Client: The target is a winged helix DNA-binding domain-containing protein.

Target sequence: MYNELDPVLSTPVRLAVVSALIKMKQADFSYLMEITKTTQGNLSHQLKKLNEAEYIEVIKTFKGNYPHTICKLTAKGRKAFEKYVEDIKKYLHL

Starting nanobody, numbered sequentially along the chain: QVQLVETGGGLVQPGGSLRLSCTASGFISKYSSTTWYRQAPGKQRELVAVINSIDGKTNYTDSVRGRFTISRDNTKNMVYLQMNSLKPEDTAVYYCNVIFNDSWGQGTQVTVSS

The two are predicted to dock like this:
Amino acid sequence: MYNELDPVLSTPVRLAVVSALIKMKQADFSYLMEITKTTQGNLSHQLKKLNEAEYIEVIKTFKGNYPHTICKLTAKGRKAFEKYVEDIKKYLHL
Amino acid sequence: QVQLVETGGGLVQPGGSLRLSCTASGFISKYSSTTWYRQAPGKQRELVAVINSIDGKTNYTDSVRGRFTISRDNTKNMVYLQMNSLKPEDTAVYYCNVIFNDSWGQGTQVTVSS
Repeated sequence: MYNELDPVLSTPVRLAVVSALIKMKQADFSYLMEITKTTQGNLSHQLKKLNEAEYIEVIKTFKGNYPHTICKLTAKGRKAFEKYVEDIKKYLHL
Repeated sequence: QVQLVETGGGLVQPGGSLRLSCTASGFISKYSSTTWYRQAPGKQRELVAVINSIDGKTNYTDSVRGRFTISRDNTKNMVYLQMNSLKPEDTAVYYCNVIFNDSWGQGTQVTVSS
């Protein structure tokens, strides 16, 4: 049975962000830039979409006196990723 | 998009207090942060205070720590900045915003005159 894949997770950048946050307690904006290889503007846009879906928490804070953005996976985001993995396994015959 | 309106600015003497208000229209995710920024003439906009929506934790830039308090009224979708012990260096236009919102309000002018 081929279930529809979650459209929020069906882009490379958003999938990579959520996948990284499965393994990490949190990640900052610079790390997410590094692993996704996308522009700052596009990453900001994609994090906004994940946040609107309630898959990630976004925390603005300070590192020293400079603005710092930290992302964490929510319980809803974790469940959505786990379902995505189960659904894509059917497409991959796993 | 969230639209933001800042109020409560004014002219005060050094050592005085002001309370700024931020009214938001539109959806704000509970997994986001609300911020206050300020911009003094000839300077870039700087982050002043943050409140995290889910756990209510706050952070401040060093120059205002202990003098400014950010707070949120969840029932009214409002955020406040209580500013005490104001100094001439606090003179700026103050803006509130939420993470990833591209629209800025007009801000509210705070003038601390010695």

Consultant: All structures and binding outcomes here are predictions, with no measurements behind them.

Client: Is predicted binding worse or better with Tyr31Asn and Asn52Asp?

Consultant: Far worse. In CDR1, Asn31 keeps its backbone hydrogen bonds but loses contact with target Glu54. In CDR2, Asp52 replaces a hydrogen bond to target Glu57 with a nearby like charge. Either change could be responsible.

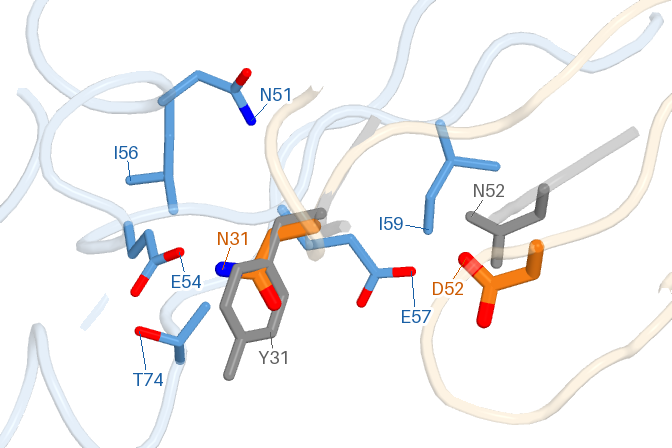
Tyr31Asn and Asn52Asp near target Glu54 and Glu57, with old side chains gray, new ones orange and target residues blue. Each close-up shows one of several predicted models, with close polar atoms joined by dashes; only those that persist from model to model count as bonds in the text.

Client: Weaker or stronger in prediction: the binder with Ser33Gly and Phe100Tyr?

Consultant: Neither. Gly33 in CDR1 gives up hydrogen bonds to the backbone of target Val58 and Lys60, while Tyr100 in CDR3 adds contact with target Asn51. The effects might offset each other.

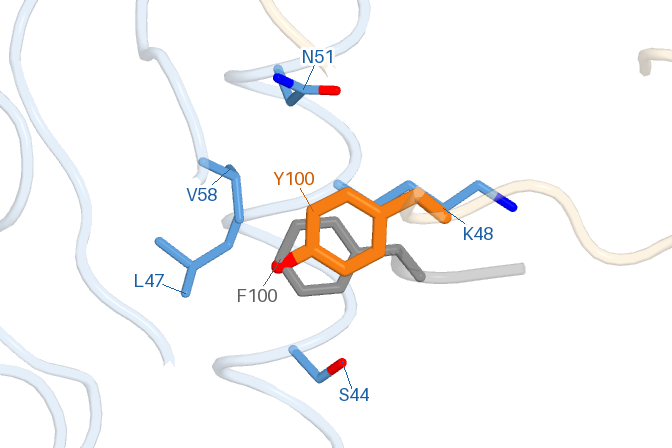
Phe100Tyr beside target Leu47, Lys48, Asn51 and Val58.

Client: Is the binder expected to bind better with Ser53Asn and Ile54Leu?

Consultant: No, far worse. In CDR2, position 53 makes no lasting contact either way, while Leu54 leans further onto target Glu57. Binder Tyr31 loses its contacts with target Asn51, Glu54 and Glu57, so the pair may unsettle CDR1.

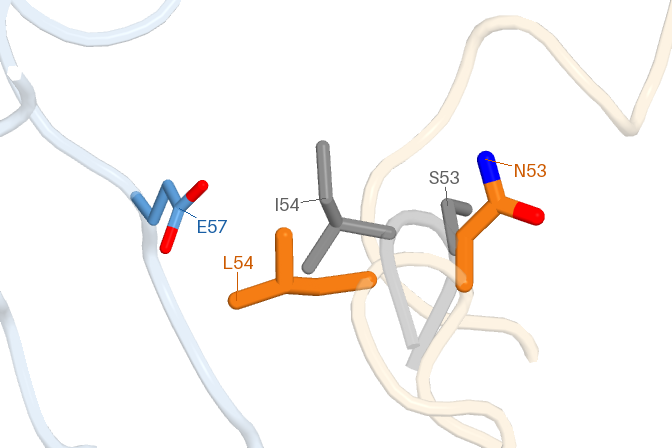
Ser53Asn and Ile54Leu with target Glu57.

Client: Is modelled binding preserved, improved, or reduced following Tyr31Phe?

Consultant: Preserved. Phenylalanine still lies against target Glu54, Glu57 and Thr74, suggesting the hydroxyl is dispensable. The starting design remains the running best.

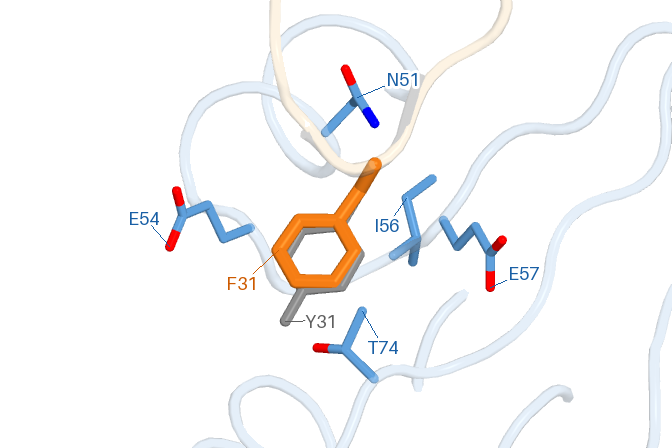
Tyr31Phe beside target Glu54, Glu57 and Thr74.

Client: Is computed binding worse or better with Asn59Trp and Ile99Gln?

Consultant: Far worse. Trp59 in CDR2 reaches target Asn65 but forfeits the hydrogen bond to target Thr61. Gln99 in CDR3 loses contact with target Lys60, and binder Ser33 loses its bonds to the target backbone. The two changes' effects cannot be separated.

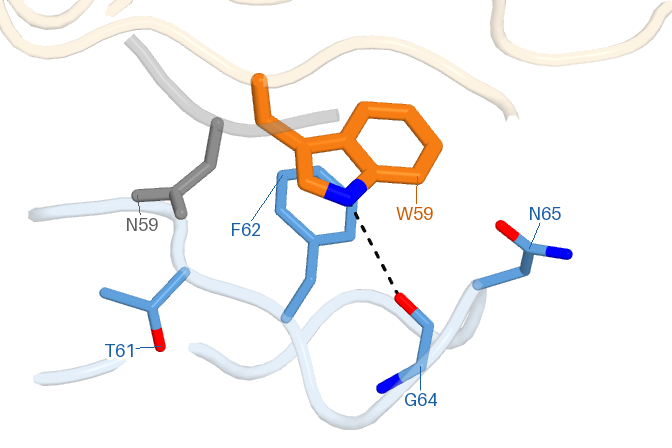
Asn59Trp near target Thr61, Phe62 and Asn65.

Client: Is the binder with Val50Ala predicted to be weaker or stronger?

Consultant: Stronger, and this becomes the running best. Both side chains at this CDR2 position touch target Lys60, so the contacts don't explain the gain.

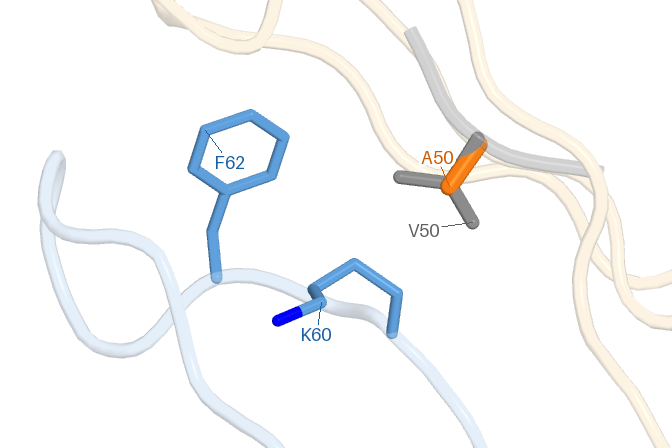
Val50Ala beside target Lys60 and Phe62.

Client: Is that design expected to bind better with Ala50Thr and Ile99Thr?

Consultant: No, about the same, so neither is kept. Thr50 adds a hydrogen bond to the backbone of target Lys60, while Thr99 loses contact with that lysine, possibly an even trade.

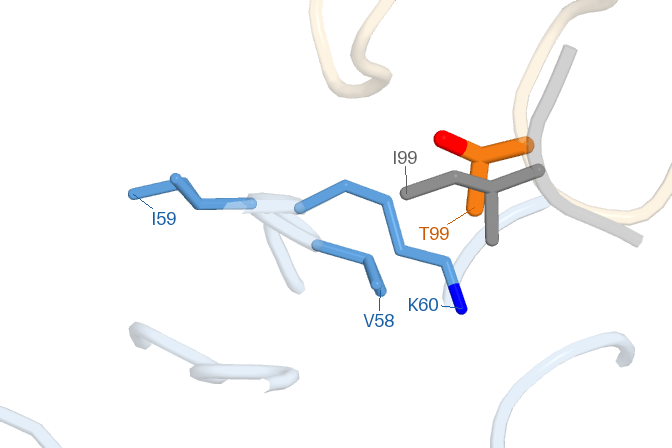
Ile99Thr near target Val58, Ile59 and Lys60.

Client: Is predicted binding preserved, improved, or reduced following Asn59Glu?

Consultant: Preserved. Glutamate keeps the hydrogen bond to target Thr61 and the contact with target Phe62, so a negative charge seems tolerated here.

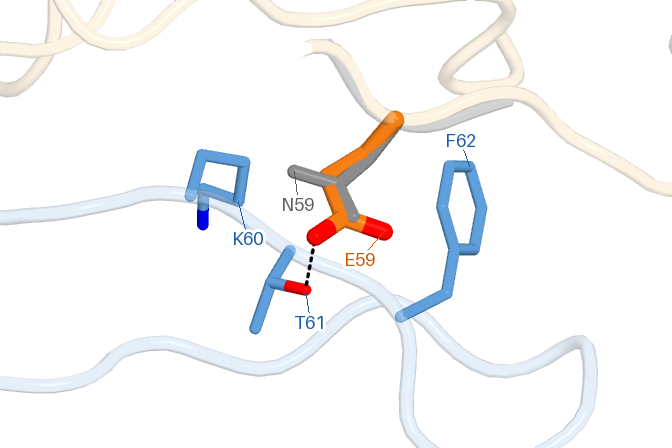
Asn59Glu beside target Thr61 and Phe62.

Client: Is modelled binding worse or better with Ile99Val?

Consultant: Better, and Val99 joins Ala50 in the running best. It still meets target Val58 and Lys60, while binder Ser33 gains contact with target Ile59. A shorter hydrophobic side chain may let the surfaces settle together.

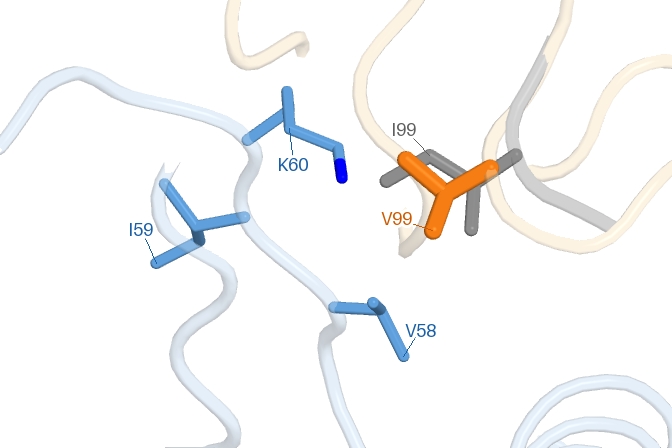
Ile99Val beside target Val58, Ile59 and Lys60.

Client: Weaker or stronger in prediction: the binder with Ile54Ser?

Consultant: Neither. Serine hydrogen-bonds to target Glu57, which isoleucine rests against, but binder Asn52 loses its own bond to that glutamate. One donor apparently replaces another.

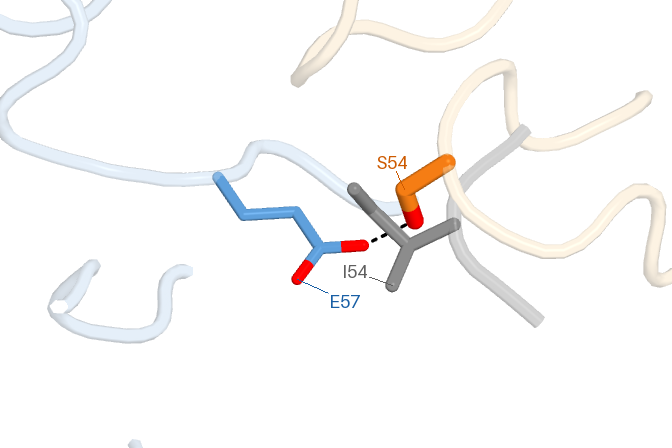
Ile54Ser beside target Glu57.

Client: Is the binder expected to bind better with Ser33Ile?

Consultant: No, far worse. Isoleucine touches target Val58, Ile59 and Lys60 but loses all of serine's hydrogen bonds to that strand. Since glycine is tolerated in the earlier paired design, bulk against the target backbone may matter more than the missing hydroxyl alone.

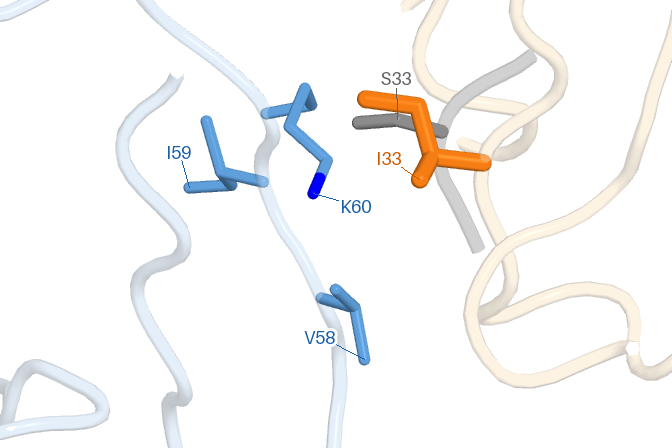
Ser33Ile beside target Val58, Ile59 and Lys60.

Client: Is computed binding preserved, improved, or reduced following Tyr31Asp?

Consultant: Greatly reduced. The backbone hydrogen bonds survive, but the ring's contacts with target Glu54 and Thr74 go, and a negative charge sits near Glu54. Lost packing and repulsion probably both contribute.

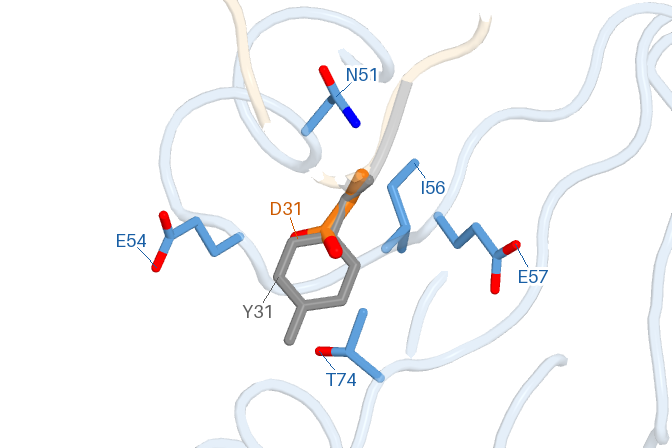
Tyr31Asp near target Glu54, Glu57 and Thr74.

Client: Is predicted binding worse or better with Asn52Arg and Asn59Asp?

Consultant: Better, and both enter the running best. Arg52 turns the hydrogen bond with target Glu57 into a salt bridge and touches target Ile59, despite the positive target Lys72 nearby. Asp59 keeps the bond to target Thr61 and adds one to the backbone of target Phe62. Either or both could supply the gain.

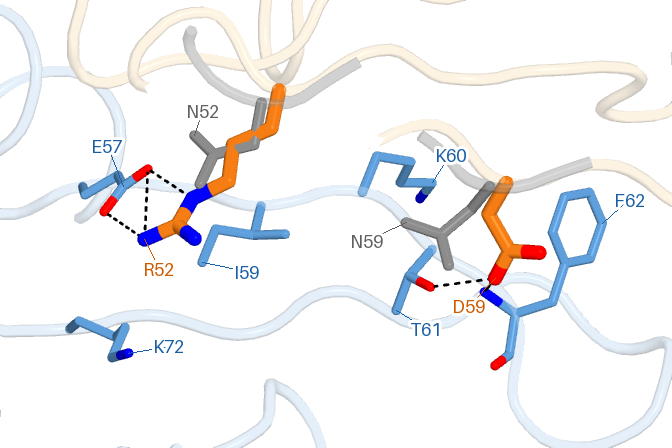
Asn52Arg and Asn59Asp with target Glu57, Thr61, Phe62 and Lys72.

Client: Is that binder modelled as weaker or stronger with Ser33Thr and Thr34Met?

Consultant: Neither. Thr33 retains a hydroxyl and the same hydrogen bonds to target Val58 and Lys60. Its CDR1 neighbour at 34 has no persistent target contact before or after.

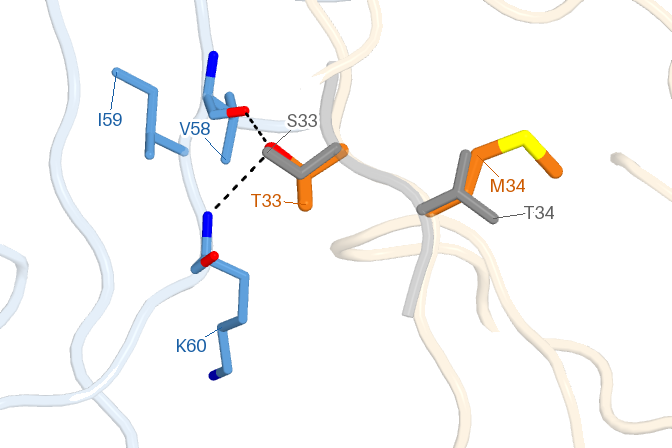
Ser33Thr and Thr34Met with target Val58, Ile59 and Lys60.

Client: Is the binder expected to bind better with Lys57Ser?

Consultant: No, about the same. Neither side chain at this CDR2 position engages the target consistently, which probably explains the indifference.

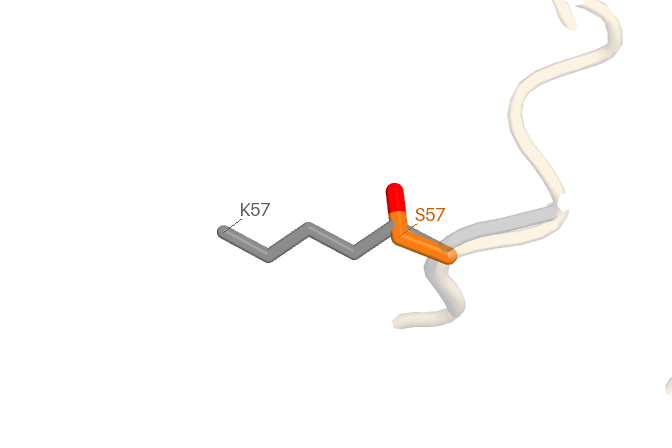
Lys57Ser, with no target residue close enough to be drawn.

Client: Is predicted binding preserved, improved, or reduced following Ala50Val?

Consultant: Preserved, and Ala50 stays. Valine again touches target Lys60, though binder Asp59 loses its bond to the backbone of target Phe62. Alanine's earlier advantage seems to depend on the surrounding sequence.

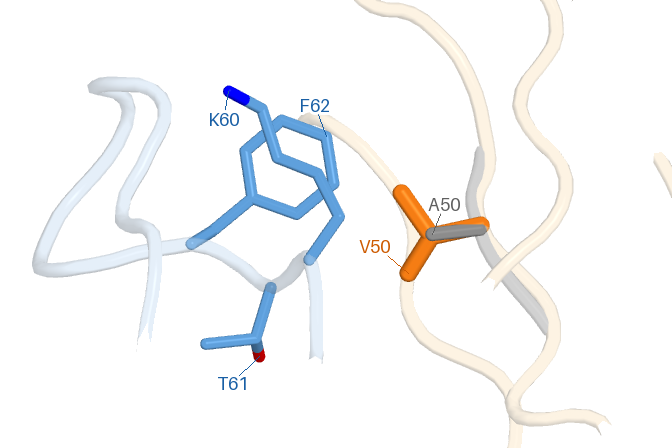
Ala50Val near target Lys60, Thr61 and Phe62.

Client: Is modelled binding worse or better with Phe27Ile?

Consultant: Neither; essentially unchanged. Phe27 in CDR1 only grazes target Glu54, and isoleucine makes no lasting contact. Binder Phe100 loses touch with target Phe29, at no evident cost.

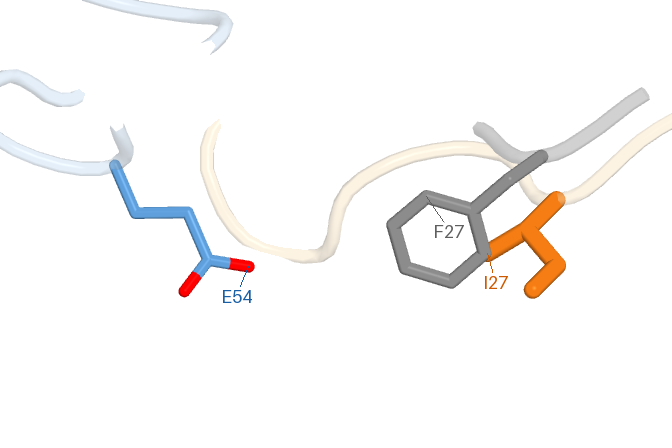
Phe27Ile near target Glu54.

Client: Weaker or stronger in prediction: the running best with Tyr31Phe?

Consultant: Neither, so Tyr31 stays. Both rings meet target Glu54, Glu57 and Thr74, and the backbone bonds to target Asn51 and Val58 persist. Again the ring appears to matter more than its hydroxyl.

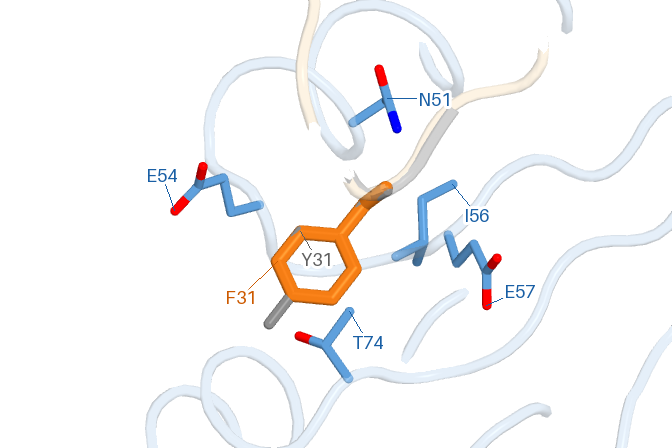
Tyr31Phe with target Asn51, Glu54, Glu57 and Thr74.

Client: Which design is best overall?

Consultant: The one carrying Val50Ala, Asn52Arg, Asn59Asp and Ile99Val. It is predicted to bind far better than the start, with a confidently modelled interface.

Final sequence: QVQLVETGGGLVQPGGSLRLSCTASGFISKYSSTTWYRQAPGKQRELVAAIRSIDGKTDYTDSVRGRFTISRDNTKNMVYLQMNSLKPEDTAVYYCNVVFNDSWGQGTQVTVSS

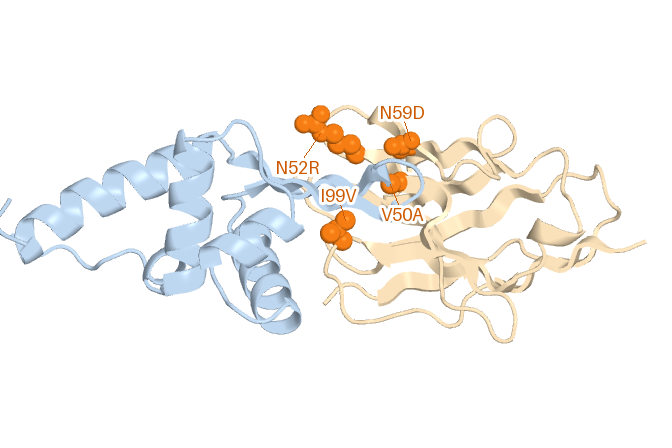
The final complex, with the target pale blue, the binder pale orange and side chains that differ from the start as orange spheres.

Client: What does this target want from a binder?

Consultant: The predictions favor a close fit along the target strand from Glu57 to Phe62. On the binder, that means an aromatic ring at 31, a small residue such as serine or threonine at 33 to bond with the strand's backbone, and compact nonpolar side chains beside target Lys60: valine at 99 and, less consistently, alanine at 50. They also favor Arg52 and Asp59 as a pair, facing target Glu57 and Thr61 respectively.

Binder Phe100 covers target Leu47, Lys48 and Val58, and binder Thr35 touches target Lys60. The binder's framework residues Leu47, Thr61 and Asp62 meet the region around target Phe62 and Asn65. None of these is changed on its own, so their preferences remain open.

The predictions argue against aspartate at 31 and a bulky hydrophobe at 33. Asn31 with Asp52, Asn53 with Leu54, and Trp59 with Gln99 are also combinations to avoid, although each member's share of the damage is unknown.